# Side-chain recognition between a nanobody and an archaeal peroxiredoxin

Target, a peroxiredoxin from a Candidatus Bathyarchaeota archaeon, or possibly one domain of it: MNILFAVSSPRILVHLMGMVRAAKDRGHEVVIFFNEESVKLLTQYPMLTELDVEMLACQTTCTYLGIEEKDLIPGARMTSMAEMVMLIEEKERTLFLG

Starting nanobody (VHH): QVQLVESGGALVQPGGSLRLSCAASGFTGRVRQMSWYRQAPGKEREWVAAISARTGYKSYEDSVKGRFTISRDDARNTVYLQMNSLKPEDTAVYYCARLVADGDQDYDYWGQGTQVTVSS

Here is the predicted structure of the unmutated complex.
Amino acid sequence: MNILFAVSSPRILVHLMGMVRAAKDRGHEVVIFFNEESVKLLTQYPMLTELDVEMLACQTTCTYLGIEEKDLIPGARMTSMAEMVMLIEEKERTLFLG
Amino acid sequence: QVQLVESGGALVQPGGSLRLSCAASGFTGRVRQMSWYRQAPGKEREWVAAISARTGYKSYEDSVKGRFTISRDDARNTVYLQMNSLKPEDTAVYYCARLVADGDQDYDYWGQGTQVTVSS
């Protein structure tokens, strides 16, 4: 199953980690999208590199917070609104965490 | 019991260097991440640097990139922050933090802090 986790709050980091690990253990393909304050997780929490999943940061939010793509941990990249819309349409399931 | 103890804070002139240490003891869970934070007087605590325990990837706050280096010595259970080219704005209490997995939960542990003062 192709699953998108949409995250808007950094407060759910522990819950996110557990859900992503469970989904991967069941053989699901996982992508995580970070929006709002949660984009800071992709600069401050290099432990996220151990998840080995694609991690996408909202480009608009990163620009507002002064975060550049070079500041993101490995496995993370910025995404445009056009790409985000395409991902939502592609994924079989989207989970909103916030 | 679990303990994080920072040391190495001092008074130093601008342009100087310091090495902070954070010694850990009593931990039984798996370490996920080690970090340094700082808090200047009248300001909120802010993140400075972090290192992934498993991958070794290092991340830094923009204002310290190129000047500060986080590192670790696993044999001594110690994390370091090498601070070069210190500026007055680096003046703060520096805290180390450790994110530890225990079962299905992660826990944050904090040290007591060490004072760094940069002034002429």

The site centers on target residues Thr43 to Met47. Around them lie the target's nonpolar Leu13, Val14, Met17, Ile73 and Pro74 and its charged Arg21, Glu50 and Asp71. Numbering is sequential along each chain and follows no antibody scheme.

All structures and binding effects described here are computed, and none is measured. Each trial alters the best design so far, called the template, and is compared with it.

## CDR2 and the surface around target Pro46

Trial 1 places p.Tyr57Arg in CDR2, and predicted affinity falls sharply. Binder Tyr57 lies against target Pro46, Ile73 and Pro74, a nonpolar patch well suited to an aromatic ring. A flexible, charged arginine probably covers it poorly, although the variant has no reliable modelled placement to confirm this.

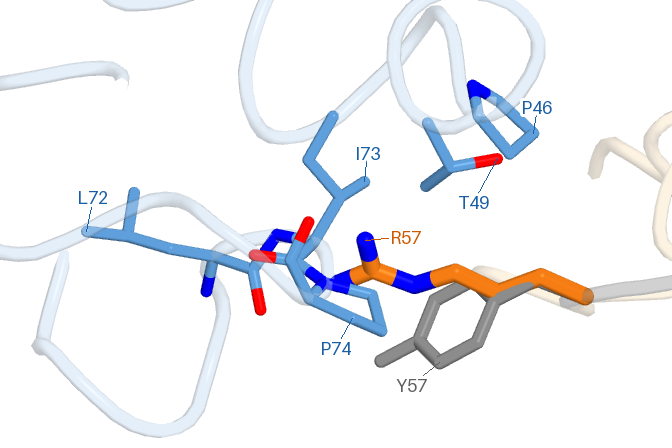
The p.Tyr57Arg variant is overlaid on the template near target Pro46, Ile73 and Pro74, with the old side chain gray, the new one orange and target residues blue. These views use one predicted model apiece and draw its polar contacts as dashes; the text goes by what most predictions agree on, which may be fewer bonds.

In trial 2, p.Ser59Asp is computed to be strongly unfavorable. Binder Ser59, also in CDR2, hydrogen-bonds to the backbone of target Thr43. The aspartate's contacts are uncertain, but a carboxylate is larger than a hydroxyl, cannot donate a hydrogen bond and is costly to remove from water.

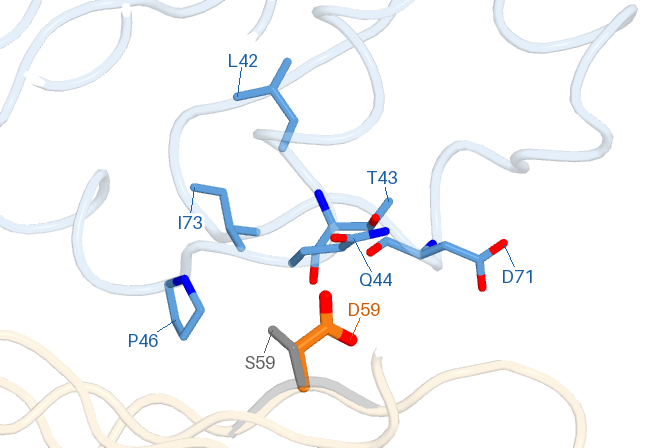
An overlay on the template shows p.Ser59Asp beside target Thr43, Pro46 and Asp71.

## The edges of CDR1 and CDR3

Trial 3, p.Arg30Asn in CDR1, leaves predicted affinity essentially unchanged. Binder Arg30 forms a salt bridge with target Glu50, whereas the shorter, neutral asparagine finds no lasting partner. The ion pair appears to contribute little, perhaps because binder Arg32 also pairs with Glu50. The template keeps Arg30.

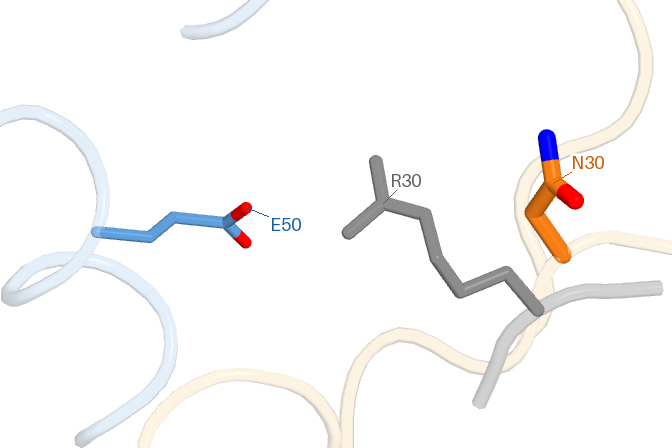
The p.Arg30Asn substitution is shown with target Glu50.

With p.Ala101Leu in CDR3, trial 4 scores above the template. Neither alanine nor leucine touches the target consistently here, and binder Gln33 loses its packing against target Pro46, so the contacts do not explain the gain. Leu101 is carried forward.

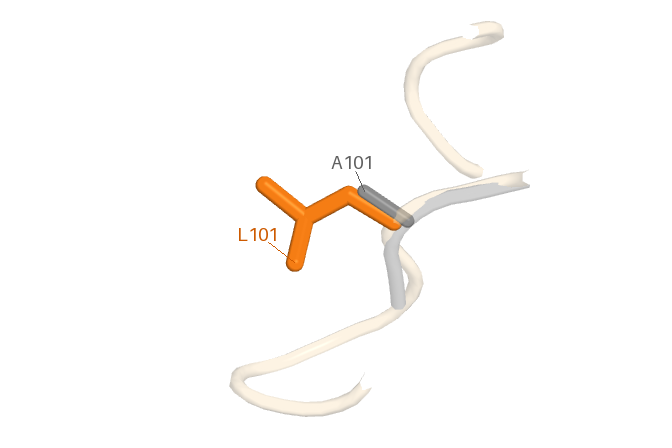
The p.Ala101Leu substitution is shown with no target residue near enough to draw.

## Side chains facing target Thr43 to Met47

Trial 5 combines p.Arg32Lys and p.Gln33Met in CDR1 and scores far below the template. Binder Arg32 rests on target Met47 and pairs with Glu50, while lying near the like-charged Arg21. Binder Gln33 hydrogen-bonds to the backbone of target Gln44 and Met47 and touches Tyr45. The variant cannot be positioned reliably. Lysine preserves the charge while methionine removes the amide, which casts suspicion on position 33, but the effects are not separated.

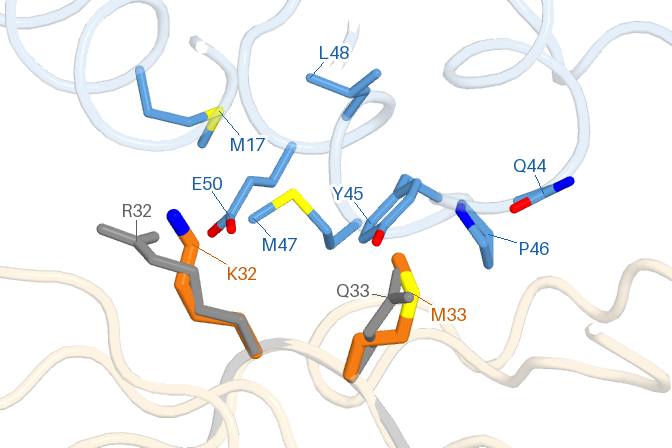
Both p.Arg32Lys and p.Gln33Met are superimposed on the template near target Gln44, Met47 and Glu50.

Predicted affinity falls steeply with p.Gln33Tyr in trial 6. No dependable complex emerges, but a rigid phenol is unlikely to reproduce the glutamine's hydrogen bonds to the target backbone. Because position 33 changes alone, this trial shows that it is sensitive in its own right.

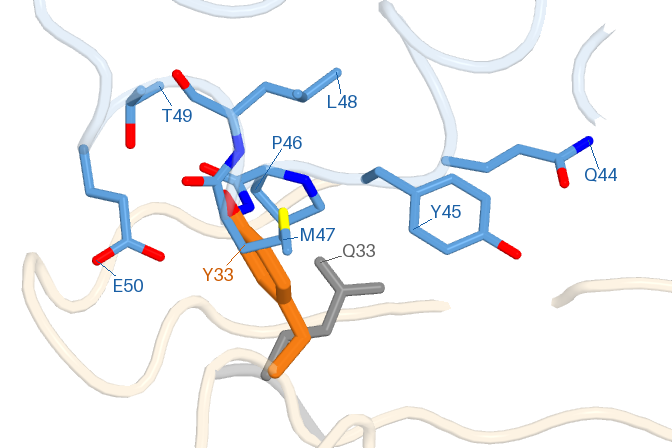
The p.Gln33Tyr variant is laid over the template beside target Gln44, Tyr45 and Met47.

Trial 7 pairs p.Ile51Leu with p.Ser52Lys in CDR2 and is computed to be highly unfavorable. Binder Ile51 only grazes target Pro46, while the small Ser52 sits directly against it. The new contacts are unresolved. A long, charged lysine may crowd the proline, though the leucine could also disturb the loop.

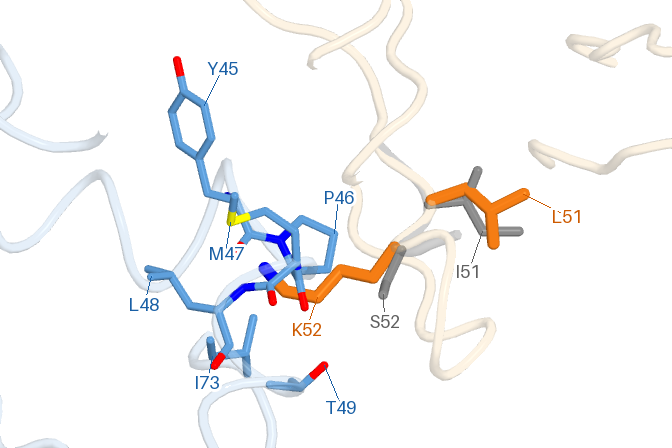
An overlay on the template places p.Ile51Leu and p.Ser52Lys near target Pro46 and Thr49.

The p.Ser59Ile variant of trial 8 scores far below the template. Isoleucine has no hydroxyl for the backbone of target Thr43, and it adds branched bulk where the serine now also meets target Pro46. Either could matter, as the variant's binding geometry is undetermined.

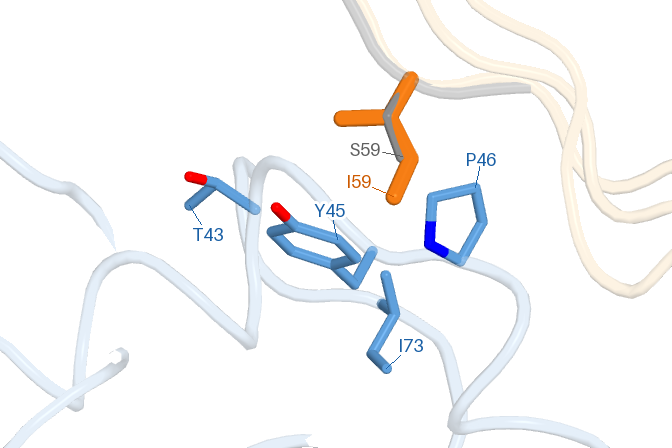
The p.Ser59Ile variant is superimposed on the template by target Thr43, Pro46 and Ile73.

In trial 9, p.Ala50Arg in CDR2 brings a large fall in predicted affinity. The methyl group of binder Ala50 fits against the ring of target Pro46. Modelling gives no trustworthy arrangement with arginine, which plausibly lacks both room and a charge partner at this close contact.

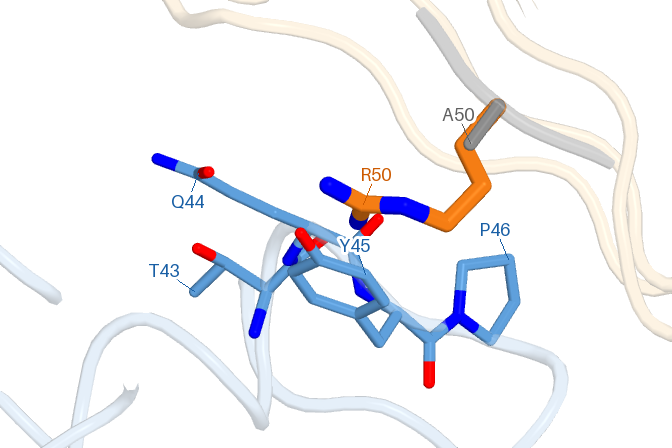
Laid over the template, p.Ala50Arg appears with target Thr43, Gln44, Tyr45 and Pro46.

## The Val14 face of the target and the central segment

Trial 10 introduces p.Leu99Trp in CDR3, and predicted affinity rises greatly. Binder Leu99 reaches only target Met47, whereas the indole spans Leu13, Val14, Tyr45 and Met47. The broad ring probably gains by burying more of this nonpolar surface.

Neighboring contacts shift too. The binder's framework Tyr37 gains a hydrogen bond to target Tyr45, and binder Arg32 and Gln33 settle against target Glu50 and Pro46, respectively. Binder Arg30 no longer lies near the like charge of target Arg21, while binder Thr55 gives up its hydrogen bond and packing with target Thr49. Trp99 joins Leu101 in the template.

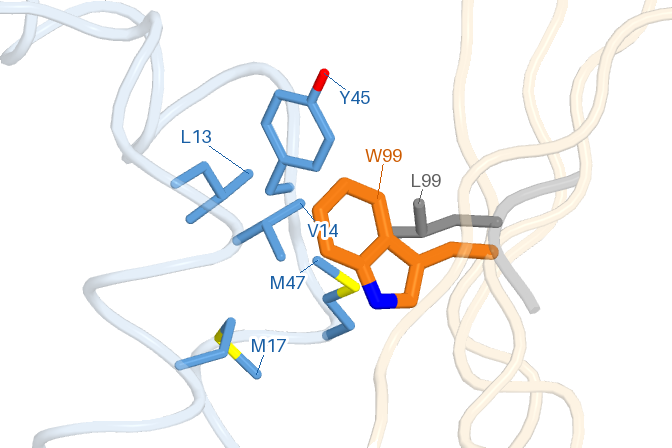
The p.Leu99Trp substitution is shown among target Leu13, Val14, Tyr45 and Met47.

Trial 11, p.Ser59Leu, is computed to be very unfavorable. Leucine cannot keep the serine's hydrogen bond to target Thr43, and the variant has no well-defined fit. Aspartate, isoleucine and leucine all fare alike, suggesting that this position needs small size, a hydroxyl or both.

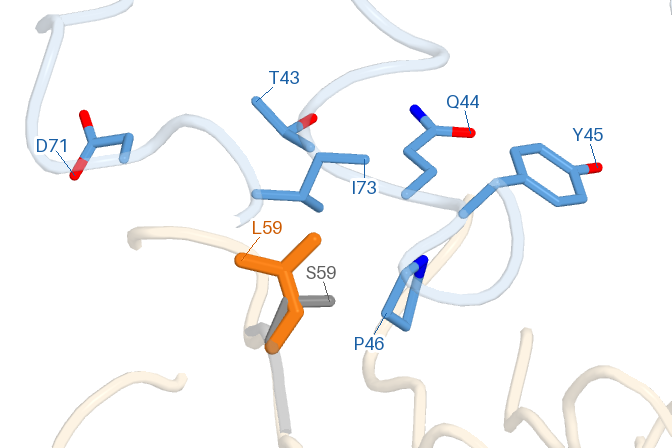
The p.Ser59Leu variant is overlaid on the template near target Thr43, Gln44 and Pro46.

Together, p.Thr55Ser in CDR2 and p.Asp106Leu in CDR3 score below the template in trial 12. Neither residue at binder position 55 holds a steady contact. Binder Asp106 forms a salt bridge with target Arg21 in the template, and leucine exchanges it for nonpolar contact with target Val14 and Met47. Binder Arg30 also loses its bridge to target Glu50, and binder Arg32 its packing against target Met17 and Glu50. The added nonpolar contact seems not to repay these losses, although the serine may share responsibility.

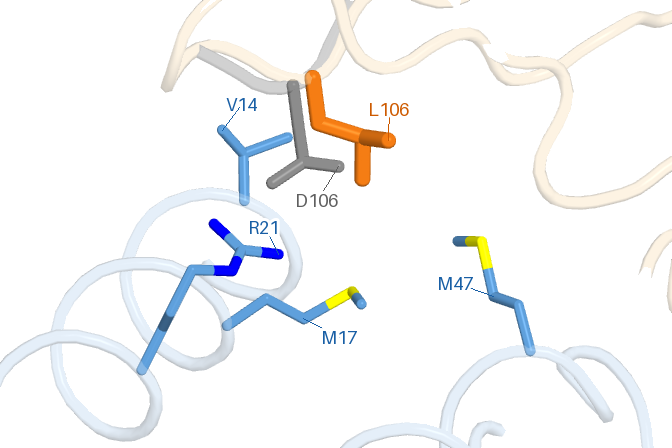
The p.Asp106Leu substitution is drawn with target Val14, Met17, Arg21 and Met47.

When trial 13 combines p.Arg32Pro with p.Tyr57Trp, predicted affinity falls markedly. Binder Arg32 touches target Met17, Met47 and Glu50, and binder Tyr57 covers target Ile73 and Pro74. Their replacements cannot be located with confidence. Proline may distort CDR1, or tryptophan may be too large for the tyrosine's place, and the trial does not distinguish these.

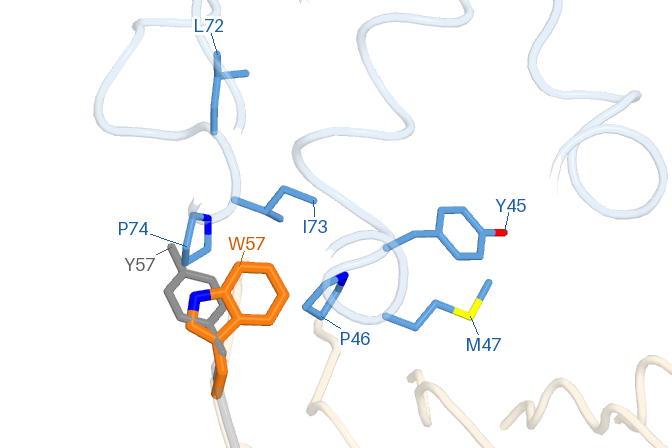
An overlay on the template shows p.Tyr57Trp beside target Pro46, Ile73 and Pro74.

## The surroundings of target Arg21

Trial 14, p.Gln105Ile in CDR3, is computed to be roughly neutral. Glutamine and isoleucine each only brush target Arg21, so polarity at this position probably matters little. Gln105 stays.

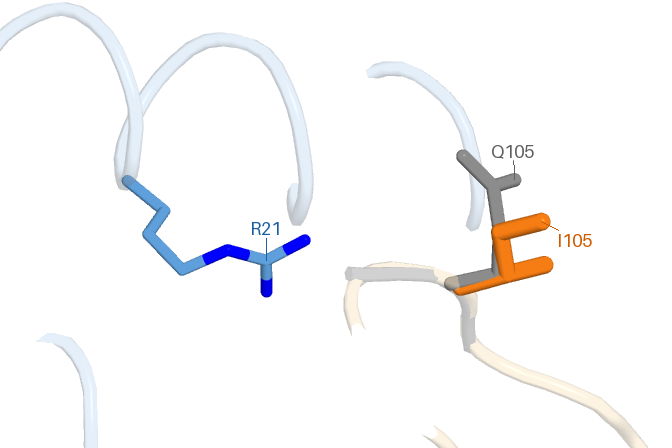
The p.Gln105Ile substitution is shown near target Arg21.

Trial 15 joins p.Arg32Leu in CDR1 with p.Arg54Lys in CDR2 and is computed to be favorable. Binder Leu32 keeps the contact with target Met47 and gives up those with Met17 and Glu50, including the salt bridge. It also removes a positive charge from beside target Arg21, against which binder Leu101 now rests. Binder Lys54 touches target Glu50 as the arginine does in the template.

Relief of repulsion by a nonpolar residue free of proline's backbone constraint is a plausible explanation, but neither substitution is tested alone. Both enter the template.

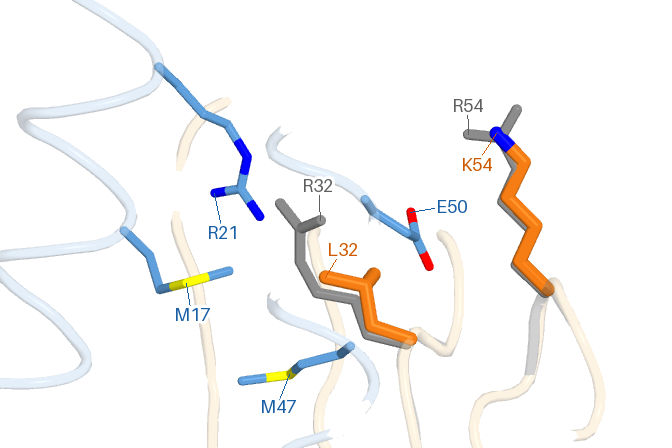
The p.Arg32Leu and p.Arg54Lys substitutions appear with target Met17, Arg21, Met47 and Glu50.

Trial 16 applies p.Gln105Ile to this new template and scores about level with it. Binder Gln105 now skims target Val14, and isoleucine makes no persistent contact. The position again appears peripheral, and the substitution is not retained.

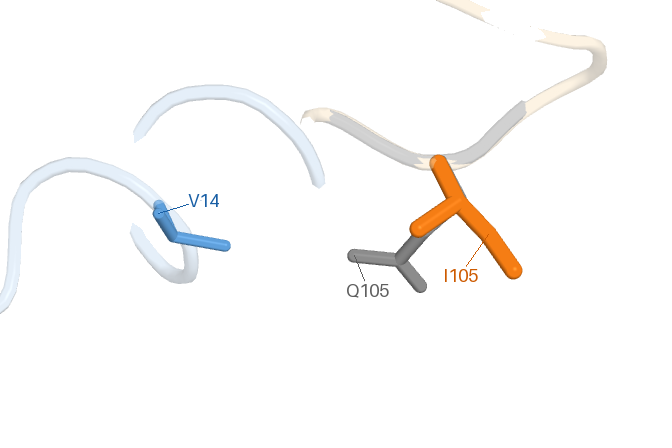
The p.Gln105Ile substitution is shown near target Val14.

## The interface as a whole

The best design of the series carries p.Arg32Leu, p.Arg54Lys, p.Leu99Trp and p.Ala101Leu. It scores far above the starting nanobody, and its interface is modelled with confidence.

Its sequence is: QVQLVESGGALVQPGGSLRLSCAASGFTGRVLQMSWYRQAPGKEREWVAAISAKTGYKSYEDSVKGRFTISRDDARNTVYLQMNSLKPEDTAVYYCARWVLDGDQDYDYWGQGTQVTVSS

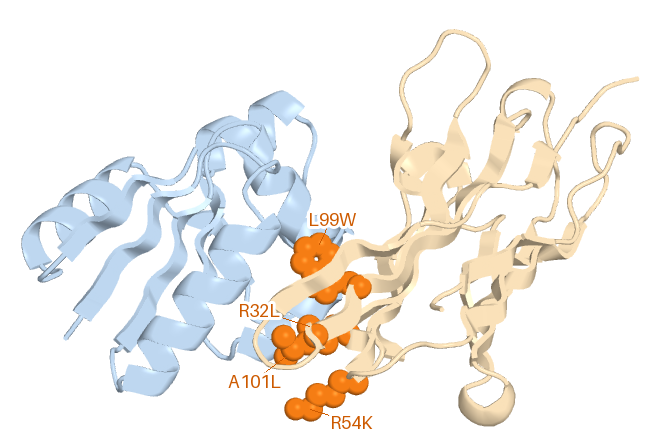
The whole final complex shows the target in pale blue and the binder in pale orange, with side chains that differ from the start as orange spheres.

Against this target, the predictions favor a broad aromatic side chain at binder position 99, covering target Leu13, Val14, Tyr45 and Met47. Along the central segment, they favor binder Gln33 and Ser59 for hydrogen bonds to the target backbone, a small residue at position 50 and probably 52 against target Pro46, and Tyr57 over target Pro46, Ile73 and Pro74. Every variant with a replacement at any of these five positions scores far lower, so added bulk, added charge and lost hydrogen bonds are best avoided there.

Near target Arg21 and Glu50, the predictions favor binder Leu32 together with Lys54, leucine at 101 and, more tentatively, keeping the acidic Asp106 as a partner for the arginine. Binder positions 30 and 105 tolerate the substitutions tried but offer no predicted gain.